Biochemist: The target is a bacterial Ribonuclease 3: MQSIESLLGYSFRDKRLLTQALTHSSAVSEGRSDGPDYQRLEFLGDAVLQLVVSQVLMSRYPQRSEGDLSFIRSEIVRKETVADRGEKIGILDHVITGASLASAENAAFRTLAAETVEALLGAVFLDGGWDAARGVTILVLGDLPNPGDGLKGAKSHLQEIIQSRFDGDVPTYTVEEVNRGVPENRFRAAVFHAKRLLGTGLGRSKKRAEESAAEKALRKLKKP

The starting minibinder is: MSRKEREAEERKVRNYLRARELVEAGVPPEEREDLANFLEMIAQPDLPPALREGARALLAKVR

The predicted pose of the binder on its target:
């Protein structure tokens, strides 16, 4: 079994930070650990993840718009993506949990994986600073995808198609808040070219809803 | 009414007129889901009552 420090490529100066990052709240509440649990480190690690990914994308894709960069970042930092990376490097074998978590659904283990990765990044940042946290983040995420045509945001792709076919025309978007109490589907967007409705989509933000509408429109334009 | 509120109302009226035109032109079966979604999007409580009733009537025709 490979040590967690070997998996991260980082040796902690303060091993208490490592232990904290690996301690789920259930272990503390059930008396299996004196704590602290990883929640505060997760809070910090979320910011570390966002900043590292943003910096890498800015450097690698100097010609991409803010909208494209935001879309690519959102895919890389999604809970599902981070959970996949955590599981792939084997962090769940090292997490300290309570017995109640053993009967939990698979979704809980996915959440645990993502949260523990973020907590580890927070711990590395506190222990070793920015350069250490950046290096561990890149190692954990692996090679970031190079954006080919398939990694271009749907809004940008749709705009290129419309401009190509209709000499400088651009799609237009309208968006409304539709589900104030439903965070994941709070906004709905519709996308038009001229008078034609090309698609609709839902999202947690206006940008996400617009991207979803553009994805729908692209699927329609690819069908005979 | 504030400038932001006026602009939001104007956008919603414009969207209602767009939806009416699309329904009146005929709704292909493959576009029915998106048009229904668009009508639901604009049929919010803050739309003027006459337009809200109209949006609901249009939605009934699409579904």
């Amino acid at each position: 079994m490979q040590s967690i420090e070997s998996l991260l490529g980082y040796s902690f100066r303060d091993k208490r930070l490592l232990t904290q990052a690996l301690t789920h709240s259930s272990a503390v509440s059930e008396g299996r650990s004196d704590g602290p649990d990883y929640q505060r480190l997760e809070f910090l690690g979320d910011a570390v993840l966002q900043l590292v990914v943003s910096q890498v994308l800015m450097s690698r894709y100097p010609q991409r718009s803010e909208g494209d960069l935001s879309f690519i970042r959102s895919e890389i930092v999604r809970k599902e993506t981070v959970a996949d990376r955590g599981e792939k490097i084997g962090i769940l074998d090292h997490v300290i949990t309570g017995a109640s978590l053993a009967s939990a659904e698979n979704a809980a283990f996915r959440t645990l994986a993502a949260e523990t990765v973020e907590a580890l990044l927070g711990a590395v940042f506190l222990d070793g600073g920015w350069d250490a946290a950046r290096g561990v983040t890149i190692l954990v995420l692996g090679d970031l995808p190079n954006p080919g045509d398939g990694l271009k945001g749907a809004k940008s792709h749709l705009q290129e198609i419309i401009q190509s076919r209709f000499d400088g025309d651009v799609p237009t978007y309208t968006v409304e808040e539709v589900n104030r109490g439903v965070p994941e589907n709070r906004f709905r967007a519709a996308v038009f070219h001229a008078k034609r409705l090309l698609g609709t989509g839902l999202g947690r933000s206006k940008k996400r809803a617009e991207e979803s509408a553009a994805e729908k429109a692209l699927r329609k334009l690819k069908k005979p | 009414m504030s400038r932001k509120e006026r602009e939001a109302e104007e956008r919603k009226v414009r969207n209602y007129l767009r939806a009416r035109e699309l329904v009146e032109a005929g709704v292909p079966p493959e576009e029915r889901e998106d048009l229904a979604n668009f009508l639901e999007m604009i049929a919010q409580p803050d739309l003027p009552p006459a337009l809200r009733e109209g949006a609901r009537a249009l939605l009934a025709k699409v579904r």

Structural biologist: Every structure and binding effect here is a computed prediction, not a measurement.

Biochemist: Is the binder's Met41 to Phe variant worth pursuing for binding?

Structural biologist: No, predicted binding is far worse. In the binder's second helix, Met41 packs against the target's Thr174, Val175, Glu176, Val178, Arg188 and Ala189. With Phe, no reliable bound arrangement emerges. Perhaps a rigid ring cannot follow this surface as flexible methionine does.

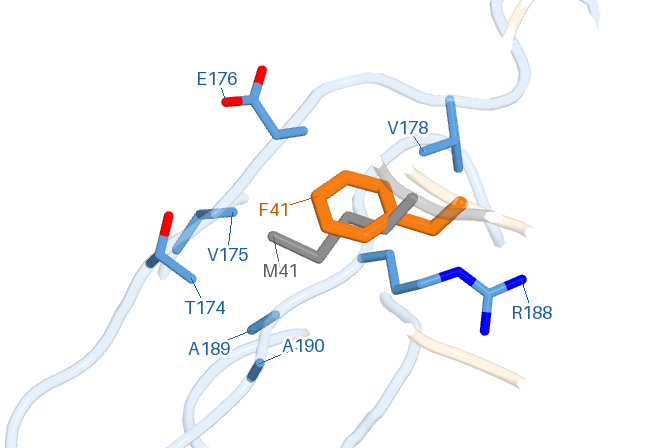
Met41 to Phe near target Thr174, Glu176, Val178 and Arg188, with the old side chain gray, the new orange and target residues blue. The close-ups each come from a single predicted structure, whose polar contacts are dashed; the text follows the consensus of the predictions, so the two can differ.

Biochemist: Is Asn15 to Gln, in the first helix, predicted to bind more weakly or strongly than the parent?

Structural biologist: Much more weakly, by prediction. Asn15 packs and hydrogen-bonds with the target's Thr174. Gln keeps that bond and adds one to target Glu176, but loses the packing, while the binder's Lys12 and Glu21 lose contacts too. The extra length may displace the helix.

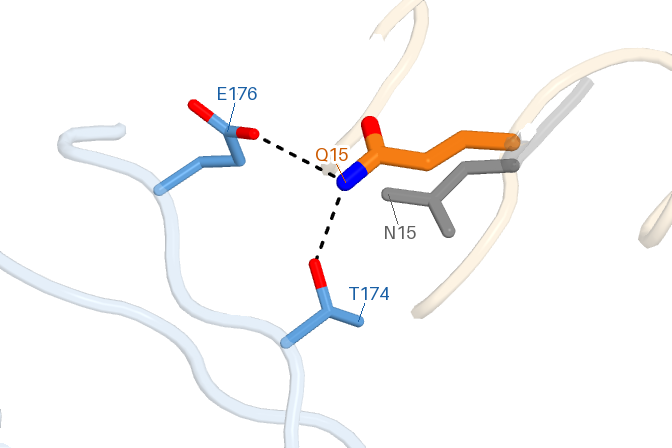
Asn15 to Gln, with target Thr174 and Glu176.

Biochemist: True or false: Glu31 to Ala, in the second helix, would favor predicted binding.

Structural biologist: False; it is predicted to disfavor binding heavily. The Ala variant has no dependable docking. Glu31 only grazes the target's Arg196 and Lys220, so its contacts hardly explain such a loss.

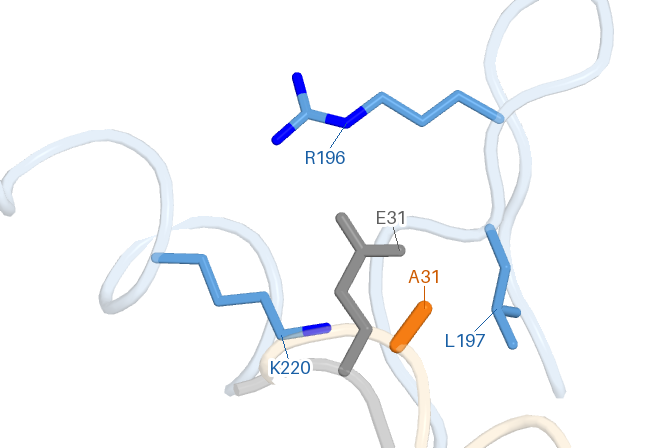
Glu31 to Ala, overlaid on the parent's pose, with target Arg196, Leu197 and Lys220.

Biochemist: Could Leu22 to Phe, in the first helix, cost the binder some grip?

Structural biologist: Yes, the modelled grip loosens greatly. Leu22 skims the target's Phe192, Lys195 and Leu197, whereas Phe presses against all three and Arg196. Added contact need not help, and the ring may crowd this patch.

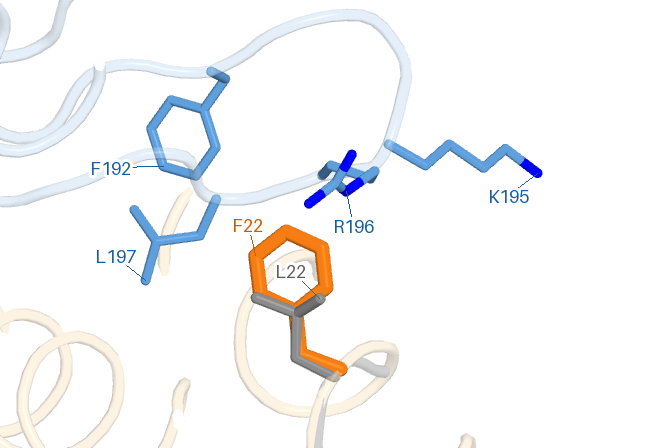
Leu22 to Phe, with target Phe192, Lys195, Arg196 and Leu197.

Biochemist: Is Glu31 to Thr worth pursuing?

Structural biologist: Not for binding, which is predicted to be about unchanged. Thr loses the faint contact with target Arg196 and just brushes Lys220. Since uncharged Thr is tolerated, lost charge alone cannot explain the Ala result.

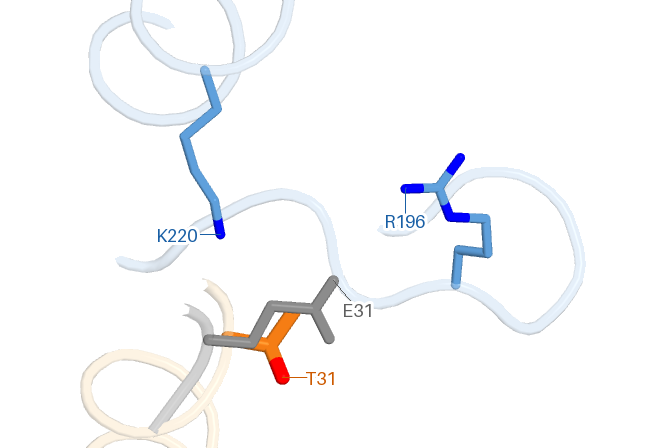
Glu31 to Thr, with target Arg196 and Lys220.

Biochemist: Would Arg18 to Ala together with Glu31 to Met be expected to bind more weakly or strongly?

Structural biologist: Far more weakly, by prediction, and the model finds no convincing complex. Ala removes the long first-helix side chain lying against the target's Phe192, and Met puts a nonpolar group near its Arg196 and Lys220. Either replacement, or both, could be responsible.

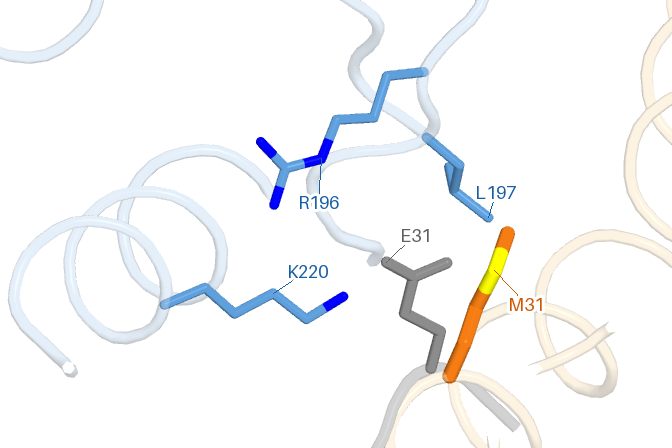
Glu31 to Met, overlaid on the parent's pose, with target Arg196, Leu197 and Lys220.

Biochemist: True or false: Glu31 to Asp would favor modelled binding.

Structural biologist: True, by prediction, and this becomes the parent. Glutamate's glancing contacts give way to salt bridges with the target's Arg196 and Lys220, and the binder's Asp34 gains packing against target Leu197. The shorter side chain seems to place the same charge better.

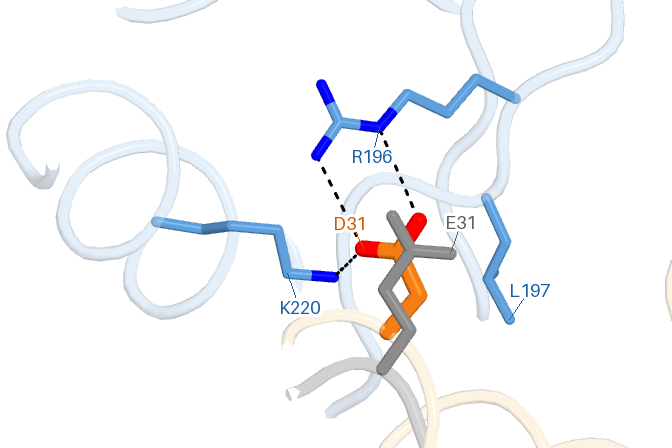
Glu31 to Asp, with target Arg196, Leu197 and Lys220.

Biochemist: Could Gln44 to Ser, in the loop after the second helix, cost some grip?

Structural biologist: No, the computed grip stays about as before, so Gln remains. It rests against the target's Val178, while Ser makes no lasting contact. That packing appears to contribute little in this parent.

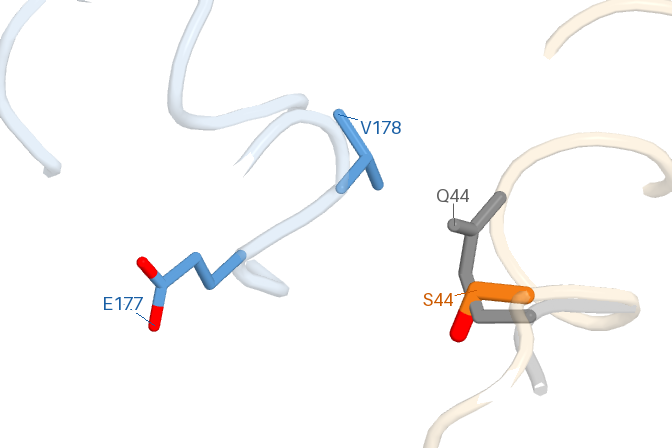
Gln44 to Ser, with target Glu177 and Val178.

Biochemist: Is Asp46 to Glu, in the same loop, worth pursuing?

Structural biologist: Not for binding; the prediction hardly moves. Asp46 has no stable partner here, and the longer Glu only just reaches the target's Arg180, probably too loosely for their opposite charges to matter.

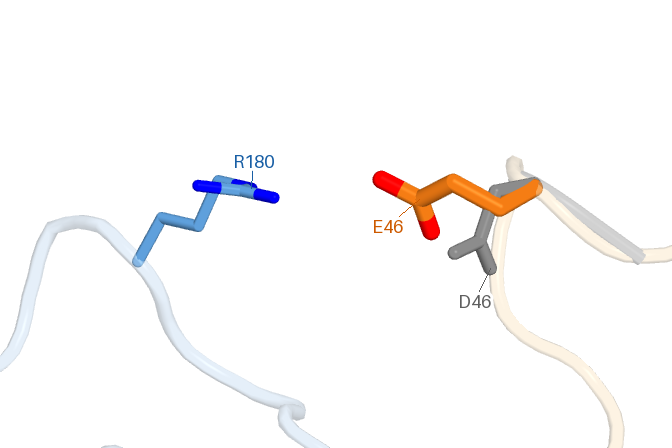
Asp46 to Glu, with target Arg180.

Biochemist: Is Lys12 to Arg together with Leu47 to Phe predicted to bind more weakly or strongly?

Structural biologist: More strongly, as modelled, and both carry forward. In the first helix, Lys12 packs against the target's Glu176, whereas Arg forms a salt bridge with it. In the loop, Phe47 lies against that same glutamate, where Leu had no steady contact. The binder's Gln44 also gains a hydrogen bond to the backbone of target Glu177, while Met41 loses target Val178. Neither replacement can be credited alone.

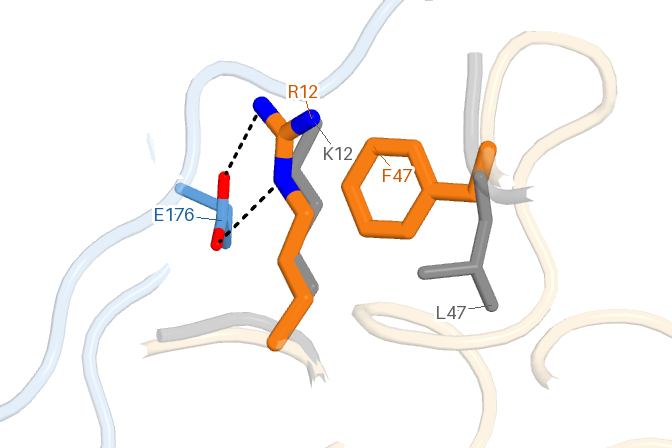
Lys12 to Arg and Leu47 to Phe, with target Glu176.

Biochemist: True or false: Glu21 to Arg, in the first helix, would favor computed binding.

Structural biologist: False; predicted binding is essentially unaffected, and Glu stays. It packs and forms a salt bridge with the target's Lys195, while Arg makes no persistent contact. That bridge looks dispensable, perhaps because water competes for both charges.

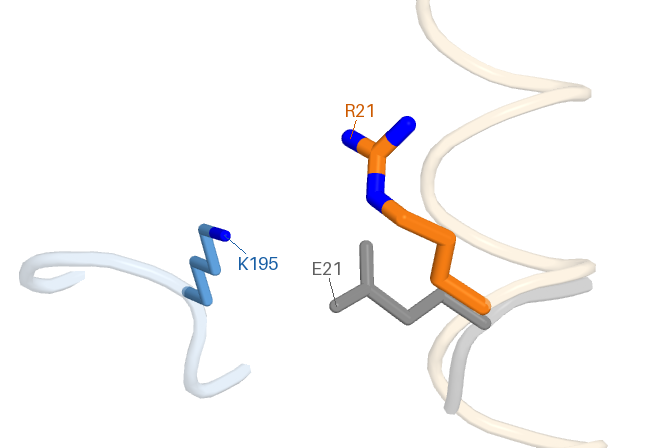
Glu21 to Arg, with target Lys195.

Biochemist: Could Arg11 to Gly, also in that helix, cost some grip?

Structural biologist: Yes, the predicted grip loosens. Arg11 forms a salt bridge with the target's Glu176, and Gly offers nothing in its place. Glycine also tends to destabilize helices, which may add to the loss.

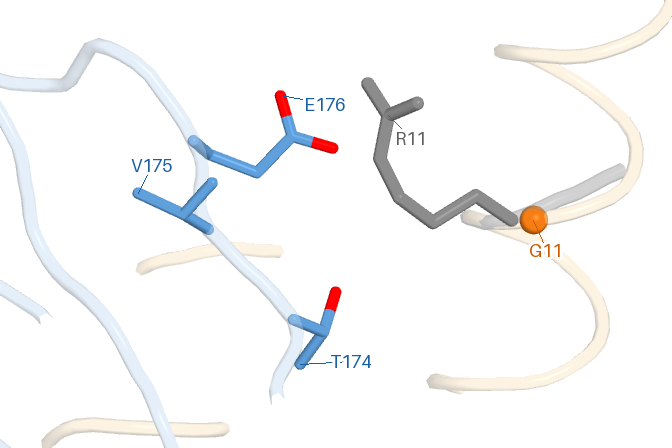
Arg11 to Gly, with target Thr174, Val175 and Glu176.

Biochemist: Is Asn37 to Trp, in the second helix, worth pursuing?

Structural biologist: No, it is expected to bind worse. Asn37 packs against the target's Arg188 and Thr200 and hydrogen-bonds to the threonine. Trp keeps only the Arg188 packing, suggesting that bulk cannot substitute for a small, well-placed amide.

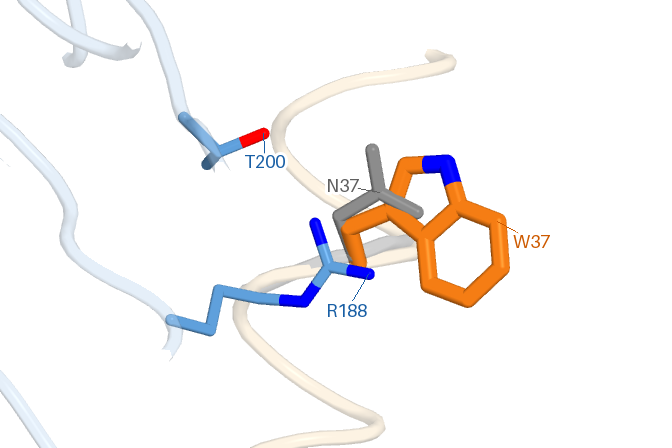
Asn37 to Trp, with target Arg188 and Thr200.

Biochemist: On the current parent, would Gln44 to Ser be expected to bind more weakly or strongly?

Structural biologist: More strongly, the prediction says, making this the new parent. Ser gives up the hydrogen bond to target Glu177 but now holds on to Val178. The binder's Met41 regains Val178, its Arg12 packs against target Glu176, and its Glu30 forms a salt bridge with target Arg196, though its Leu35 loses packing with target Leu197. This replacement was neutral before Arg12 and Phe47 arrived, so the smaller side chain may let that combination settle better.

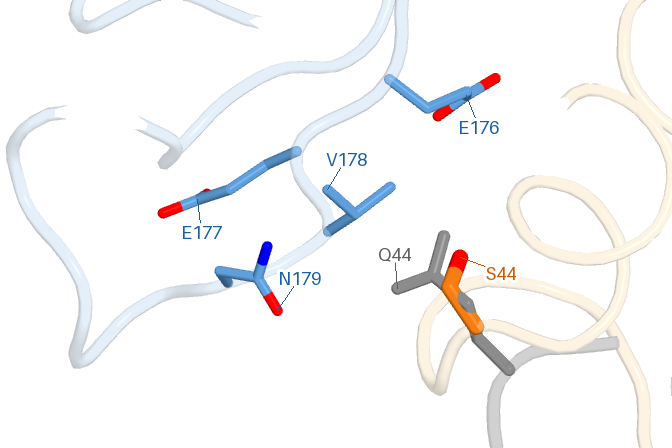
Gln44 to Ser, with target Glu176, Glu177, Val178 and Asn179.

Biochemist: True or false: Ala43 to Met, at the end of the second helix, would favor predicted binding.

Structural biologist: False; modelled binding is about the same. Neither residue steadily touches the target, so the extra hydrophobic surface presumably finds no partner.

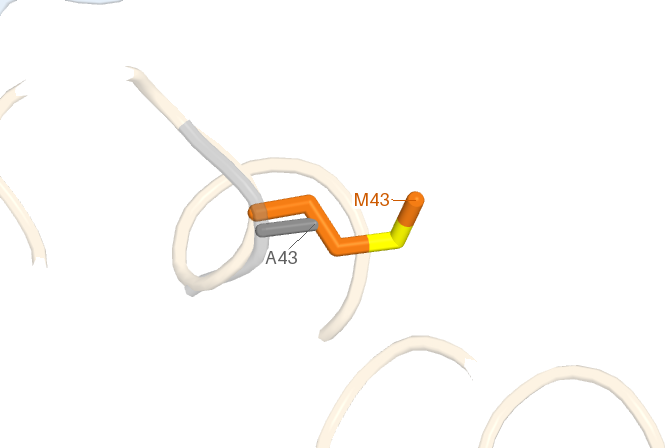
Ala43 to Met, with no target residue close enough to draw.

Biochemist: Could Glu21 to Asp cost some grip?

Structural biologist: No, the computed grip stays much as before, and the parent stands. The shorter Asp loses the salt bridge to target Lys195. As with Arg here, that loss seems to matter little.

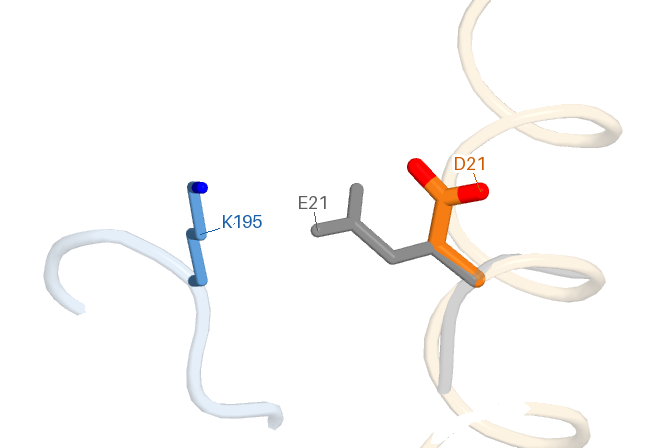
Glu21 to Asp, with target Lys195.

Biochemist: Is Leu35 to Thr together with Phe38 to Arg worth pursuing?

Structural biologist: No, predicted binding is far worse, with no trustworthy bound structure. In the second helix, Leu35 lightly touches the target's Leu197, and Phe38 covers its Ala190, Phe192 and Leu197. Polar and charged side chains probably suit this hydrophobic patch poorly, though their effects cannot be separated.

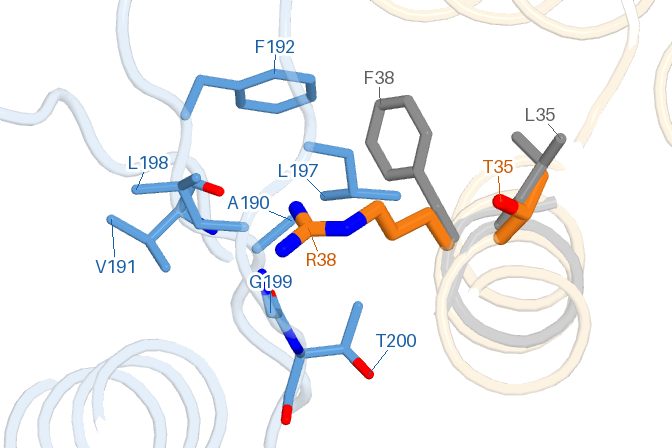
Leu35 to Thr and Phe38 to Arg, overlaid on the parent's pose, with target residues including Ala190, Phe192 and Leu197.

Biochemist: Which design is best overall?

Structural biologist: The one carrying Arg12, Asp31, Ser44 and Phe47, with a confidently modelled interface and far better predicted binding than the start: MSRKEREAEERRVRNYLRARELVEAGVPPEDREDLANFLEMIASPDFPPALREGARALLAKVR

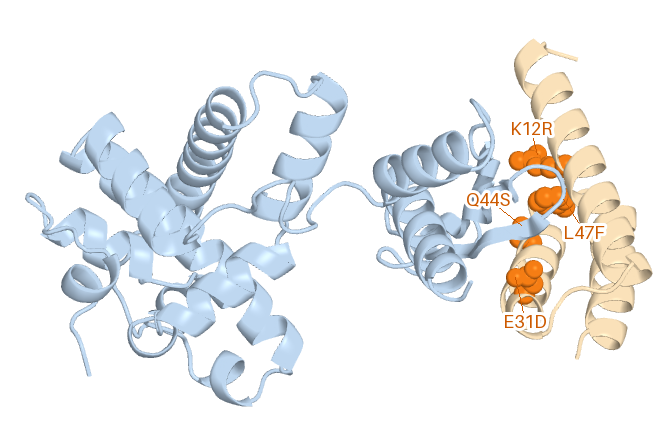
The final complex, with the target pale blue, the binder pale orange and side chains that differ from the start as orange spheres.

Biochemist: So what does this target want from a binder?

Structural biologist: The predictions favor nonpolar cover for its strands, with matched charges around that. Binder Phe38 covers the target's Ala190, Phe192 and Leu197, while flexible Met41 fits against its Glu176, Val178 and Arg188. Short amides at binder positions 15 and 37 hydrogen-bond to target Thr174 and Thr200.

Binder Arg11 and Arg12 pair with target Glu176, which Phe47 also touches, and in that setting a small Ser44 is preferred. Binder Asp31 bridges to the target's Arg196 and Lys220. The binder's acidic Glu30, Glu33 and Asp34 also engage the basic patch of target Arg196, Lys216 and Lys220, though none is varied here.

The predictions argue against the larger side chains tried at binder positions 15, 22, 37 and 41, against Gly11 or Ala31, and against the pairs Ala18 with Met31 and Thr35 with Arg38. The replacements tried at 21, 43 and 46 make little difference.